Interviewer: What is the target, and where is its site?

Designer: It is a PadR family transcriptional regulator from Actinoplanes. The site spans a tyrosine-rich helical surface and neighbouring strands bearing basic side chains.

Interviewer: The target sequence is: MLCVDTTQLLKGVLDLAVLAALRDEDGYGYDILRRLRAAGLQDVGDASVYGTLRRLFTGGFLNTYVVPSDEGPHRKYYALNAAGRAELDRNGKTWREFASTMNDLLGDRGIV

The starting binder, a nanobody, is: EVQLVESGGGLVQAGESLRLSCAASGSISGADSVGWYRQPPGKQREGVAAIFVDGDTWYAESVKGRFAISKANAKNTVYLQMNSLRPEDTAVYYCKVDRRGISYWGQGTQVTVSS

How should we read each step?

Designer: All structures and binding changes are computed predictions, not measurements. Each step is compared with the baseline, the best design so far. Numbering is sequential along each chain, without an antibody scheme.

Interviewer: What does S33Q do in the binder's CDR1?

Designer: It is predicted to weaken binding. Serine hydrogen-bonds to the backbone of target H74, whereas the longer glutamine only grazes that strand. Binder D32 and Y37 also lose hydrogen bonds to the target's backbone.

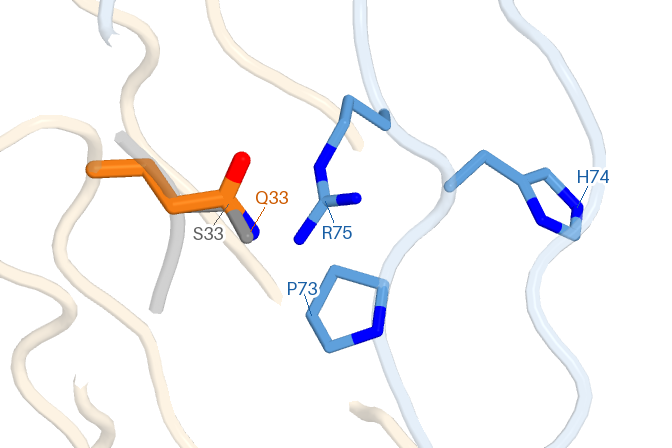
S33Q, with the old side chain gray, the new one orange, and target P73, H74 and R75 blue. These views use one predicted model apiece and draw its polar contacts as dashes; the text follows the consensus of the predictions, so the two can differ.

Interviewer: And S103Q, in CDR3?

Designer: Predicted affinity is about the same, so serine stays. Serine brushes target G72 and P73, and glutamine brushes R75, neither making substantial contact.

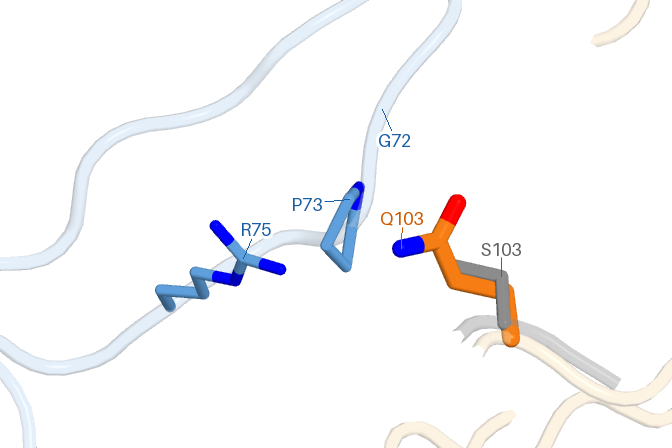
S103Q beside target G72, P73 and R75.

Interviewer: What about F52W, in CDR2?

Designer: Predicted binding is stronger, and W52 enters the baseline. Both rings lie against target V66 and K76, though tryptophan gives up R75. Binder D32 gains contact with target G29, and binder D54 with target F57, so the larger ring may seat the whole nanobody differently.

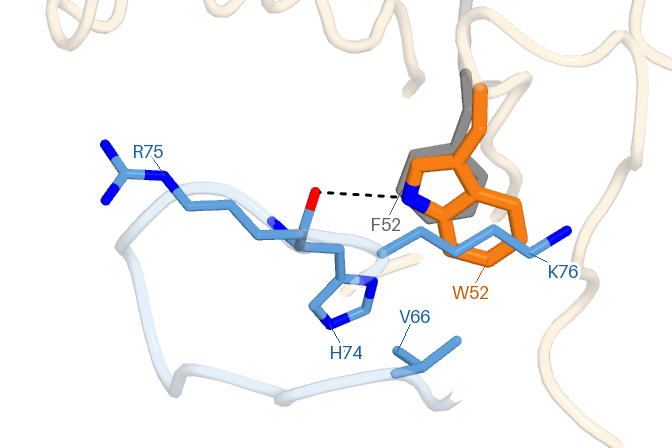
F52W with target V66, H74, R75 and K76.

Interviewer: How do G30D and D32S fare together in CDR1?

Designer: Predicted affinity falls sharply. Binder G30 hardly meets the target, but D32 hydrogen-bonds to target Y50 and the backbone of G29 and Y30. The mutant cannot be placed reliably. Losing those bonds is a plausible cause, though neither mutation is isolated.

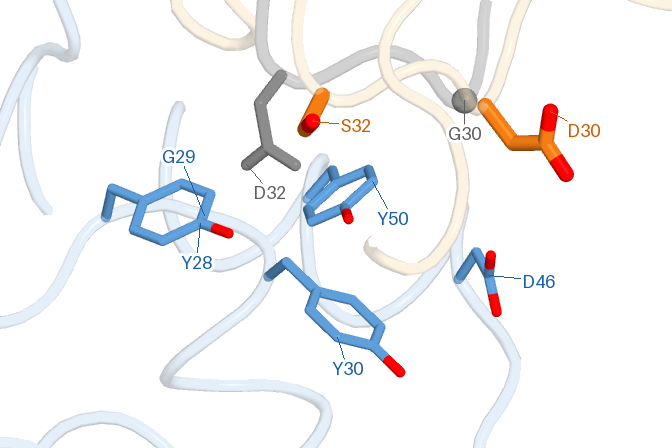
G30D and D32S with target Y28, G29, Y30, D46 and Y50.

Interviewer: What happens with G101I, in CDR3?

Designer: It is predicted to bind far more weakly. Glycine sits at the edge of target Y28, Y30 and R75. Branched isoleucine may crowd that space, but there is no dependable model of its contacts.

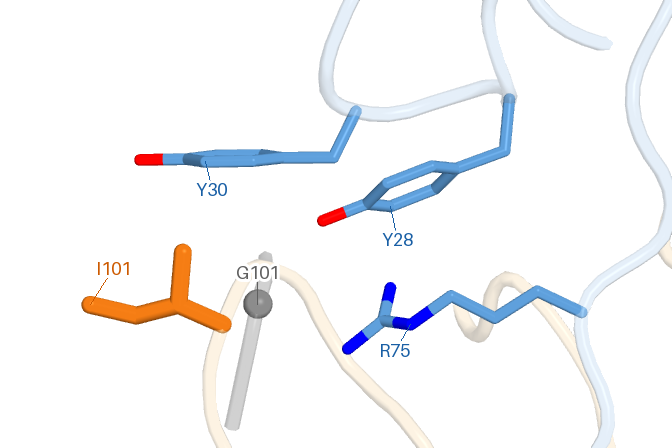
G101I near target Y28, Y30 and R75.

Interviewer: And S29R with D32T, in CDR1?

Designer: Predicted binding is much weaker, with no clear docking arrangement. Binder S29 only skims target Y50, while threonine removes the charged, hydrogen-bonding carboxylate of binder D32. That loss looks likelier to matter, but the arginine could contribute.

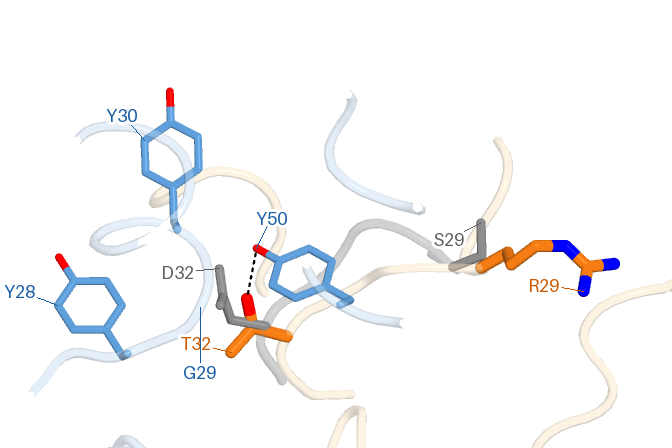
S29R and D32T with target Y28, G29, Y30 and Y50.

Interviewer: What about S33T in CDR1 with D54L in CDR2?

Designer: Predicted affinity rises, and both join the baseline. Threonine rests against target H74 and hydrogen-bonds to its backbone, where the baseline's serine makes little contact. Leucine gives up aspartate's salt bridge to target K76 but nestles against L53, R54 and Y78, keeping a backbone hydrogen bond to R54. That patch seems to suit a hydrophobic side chain, although the credit cannot be divided between the mutations.

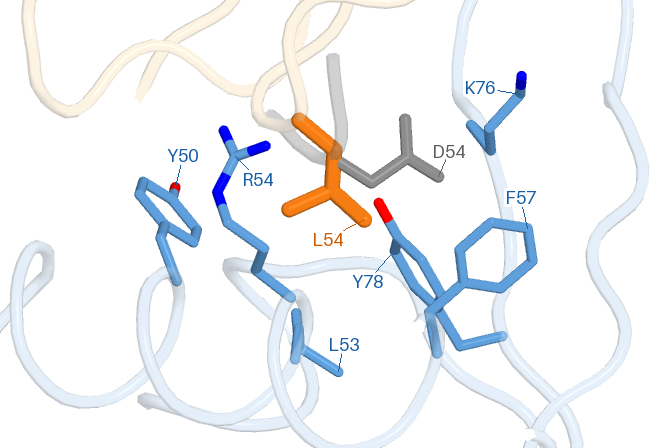
D54L among target Y50, L53, R54, F57, K76 and Y78.

Interviewer: How does G101R do on that baseline?

Designer: It is predicted to diminish binding greatly. Glycine's backbone hydrogen bond to target R75 disappears. Arginine reaches target Y28 and Y30 and forms a salt bridge with D31, but also approaches the positive R34. Binder D32 loses its bond to target Y50, so the new contacts may cost better ones.

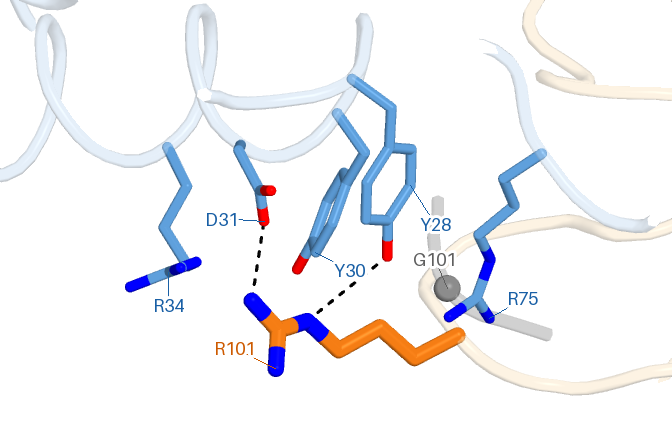
G101R with target Y28, Y30, D31, R34 and R75.

Interviewer: And the smaller G101A?

Designer: Predicted binding is far weaker here too. Alanine touches target Y30, but the backbone bond to target R75 goes, as does binder W52's bond to target H74. Even a methyl group seems to disturb the fit.

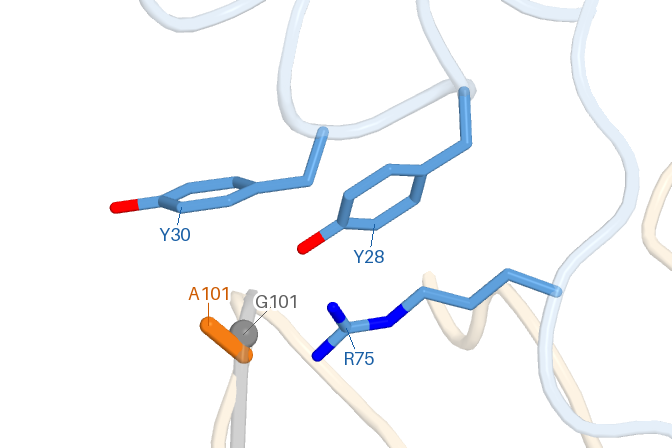
G101A beside target Y28, Y30 and R75.

Interviewer: What do W52Q and L54Q do in CDR2?

Designer: Predicted affinity falls steeply. Tryptophan covers target V66, P73 and K76, and leucine covers L53, R54 and Y78. Flexible, polar glutamines probably cannot replace that packing, though their own placement is uncertain.

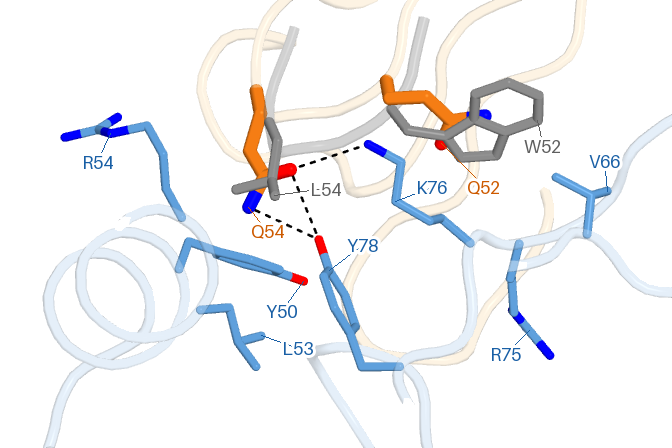
W52Q and L54Q with target L53, R54, V66, K76 and Y78.

Interviewer: What about D32T with K96R, in CDR3?

Designer: The pair is predicted to weaken binding severely, and no trustworthy complex emerges. Binder D32's hydrogen bonds and binder K96's bond to target H74 are both at stake. Arginine keeps the charge but changes the shape, so either mutation could be responsible.

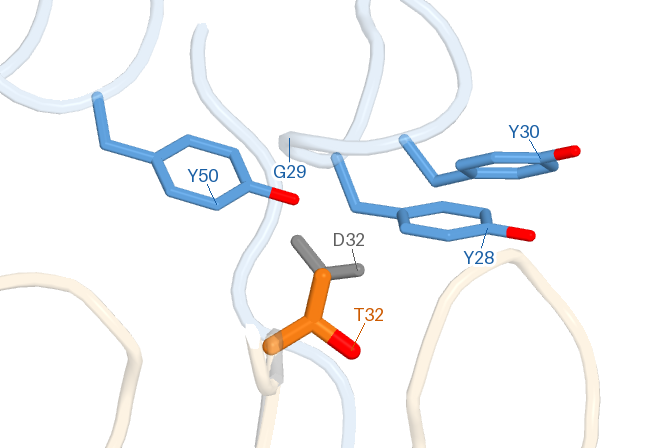
D32T near target Y28, G29, Y30 and Y50.

Interviewer: And L54V in CDR2 with R100M in CDR3?

Designer: This design is predicted to bind much more weakly. Valine retains leucine's packing partners and adds target F57, but the backbone bond to target R54 goes. Methionine meets target L33 and D46, without arginine's salt bridge to D46 or its contact with Y30. Binder D32 also loses hydrogen bonds, so the cost may be spread widely.

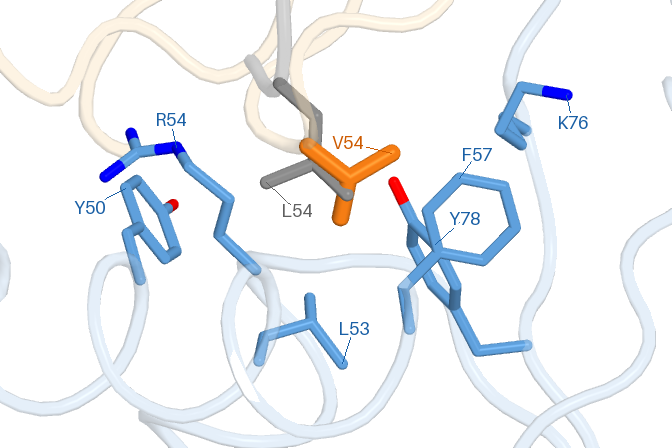
L54V among target L53, R54, F57 and Y78.

Interviewer: What does D32N do alone?

Designer: Predicted affinity falls a long way, leaving no reliable bound structure. Asparagine is nearly aspartate's size, but neutral, and swaps an acceptor oxygen for a donor group. This suggests the carboxylate itself matters beside target G29 and Y30, where a helix begins and backbone amides would favor negative charge.

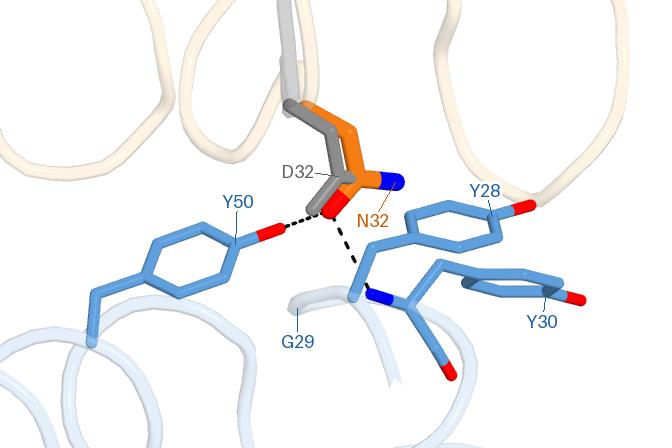
D32N with target Y28, G29, Y30 and Y50.

Interviewer: How about G101S?

Designer: Predicted binding is much weaker. Serine hydrogen-bonds to target Y28 and leans on Y30, but lacks glycine's backbone bond to R75. The loop may need a conformation that glycine adopts more easily.

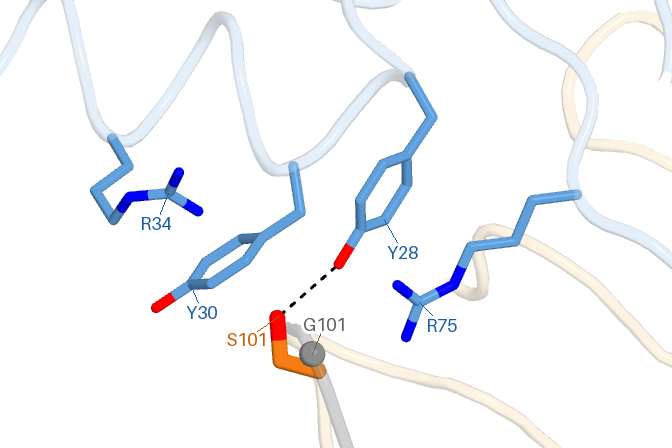
G101S near target Y28, Y30, R34 and R75.

Interviewer: And next door, R100Y?

Designer: Predicted binding is essentially unchanged, so arginine stays. Tyrosine still lies against target Y30 and replaces the salt bridge to D46 with a hydrogen bond. It also removes a positive charge near target R37, which may offset contacts lost elsewhere.

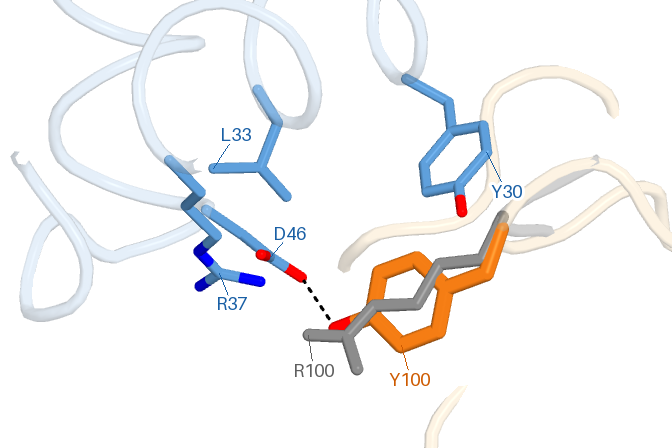
R100Y with target Y30, L33, R37 and D46.

Interviewer: What about lengthening two acids, D32E in CDR1 and D56E in CDR2?

Designer: Together they are predicted to diminish binding. Binder E56 keeps the salt bridge to target K76. Binder E32 still bonds to target Y50, but no longer to the backbone of G29 and Y30. That points to excess length at position 32, without isolating it.

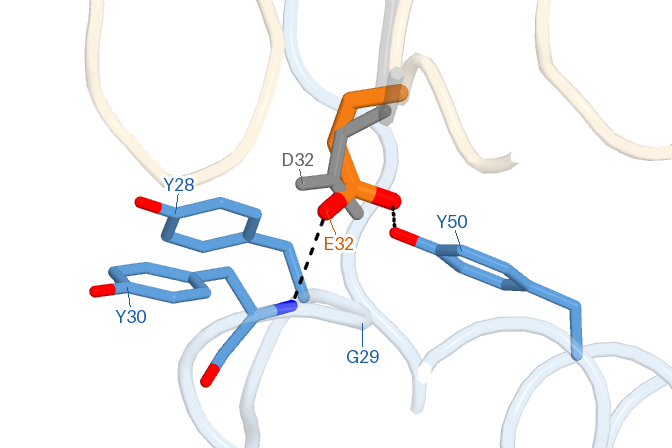
D32E beside target Y28, G29, Y30 and Y50.

Interviewer: What comes of S103N, in CDR3?

Designer: Predicted affinity falls. Serine merely skirts target H74, and asparagine R75, so direct contacts explain little. The effect may be indirect, since binder R45 loses packing with target E71, and binder D98 with target H74.

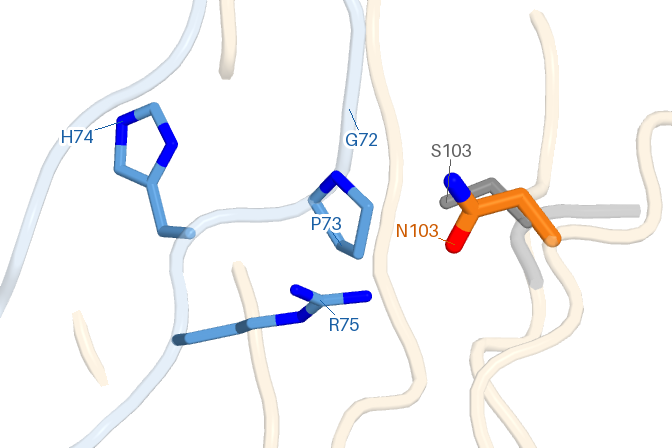
S103N with target G72, P73, H74 and R75.

Interviewer: And V53G, in CDR2?

Designer: It is predicted to strengthen binding and becomes part of the baseline. Glycine gives up valine's packing against target Y50, but binder L54 takes over that ring, and binder W52 gains target R75. Some CDR1 contacts are lost. Removing the side chain may let its neighbours settle more closely.

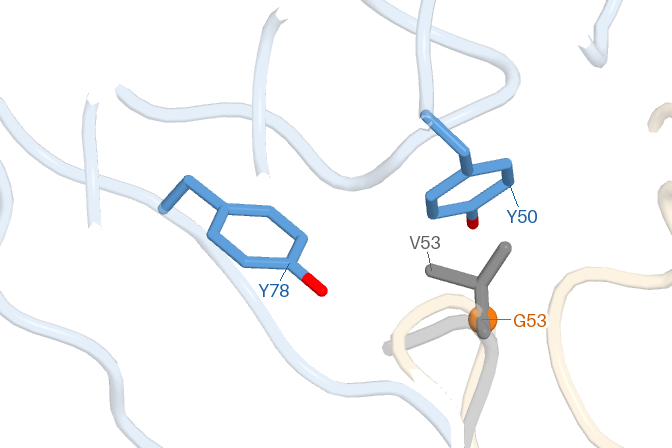
V53G near target Y50 and Y78.

Interviewer: What does G101M do in that setting?

Designer: It is predicted to weaken binding greatly. Methionine presses on target Y28 and Y30, which glycine scarcely reaches, but target R75 loses its salt bridge with binder D98 and its packing with binder W52. Added bulk appears to disrupt the arrangement around that arginine.

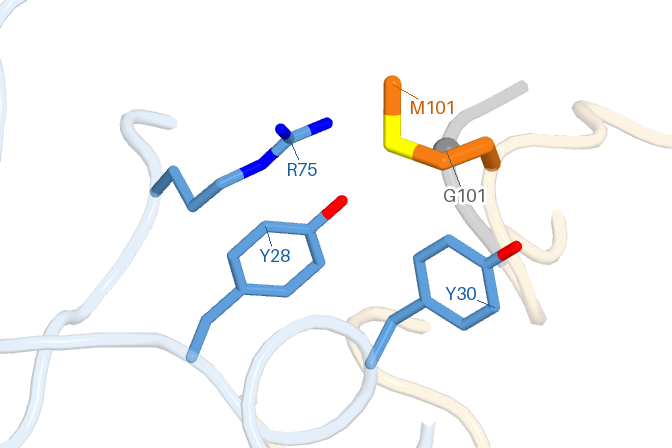
G101M with target Y28, Y30 and R75.

Interviewer: Which design is best overall?

Designer: The one carrying S33T, F52W, V53G and D54L. It is predicted to bind far more tightly than the start, with a confidently modelled interface.

Its sequence is: EVQLVESGGGLVQAGESLRLSCAASGSISGADTVGWYRQPPGKQREGVAAIWGLGDTWYAESVKGRFAISKANAKNTVYLQMNSLRPEDTAVYYCKVDRRGISYWGQGTQVTVSS

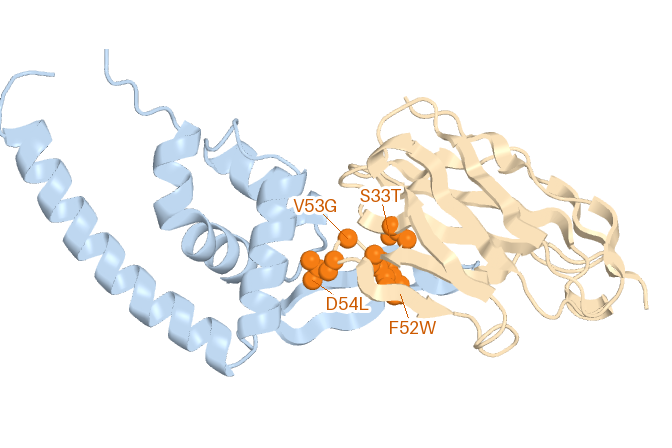
The final complex, with the target pale blue, the binder pale orange, and side chains that differ from the start as orange spheres.

Interviewer: So what does this target want from a binder?

Designer: In CDR1, the predictions favor a short acid, D32, bonding to target Y50 and the Y30 backbone, and a small hydroxyl residue at 33 for the backbone of target H74.

In CDR2, they favor a large aromatic at 52 against target V66 and K76, glycine at 53, and leucine at 54 against target Y50, L53 and Y78. An acid at 56 pairs with target K76.

In CDR3, binder K96 bonds to target H74, and binder D98 pairs with target R75. Position 100 accepts arginine or tyrosine, both able to cover target Y30 and bond to D46. The binder's framework Y37, R45 and W105 surround target E71, though no step varies them.

The predictions argue against replacing binder D32, against glutamine at 33 or at 52 and 54 together, and against asparagine at 103. They consistently favor keeping binder G101, where every side chain tried, small or large, polar or hydrophobic, sharply lowers predicted affinity.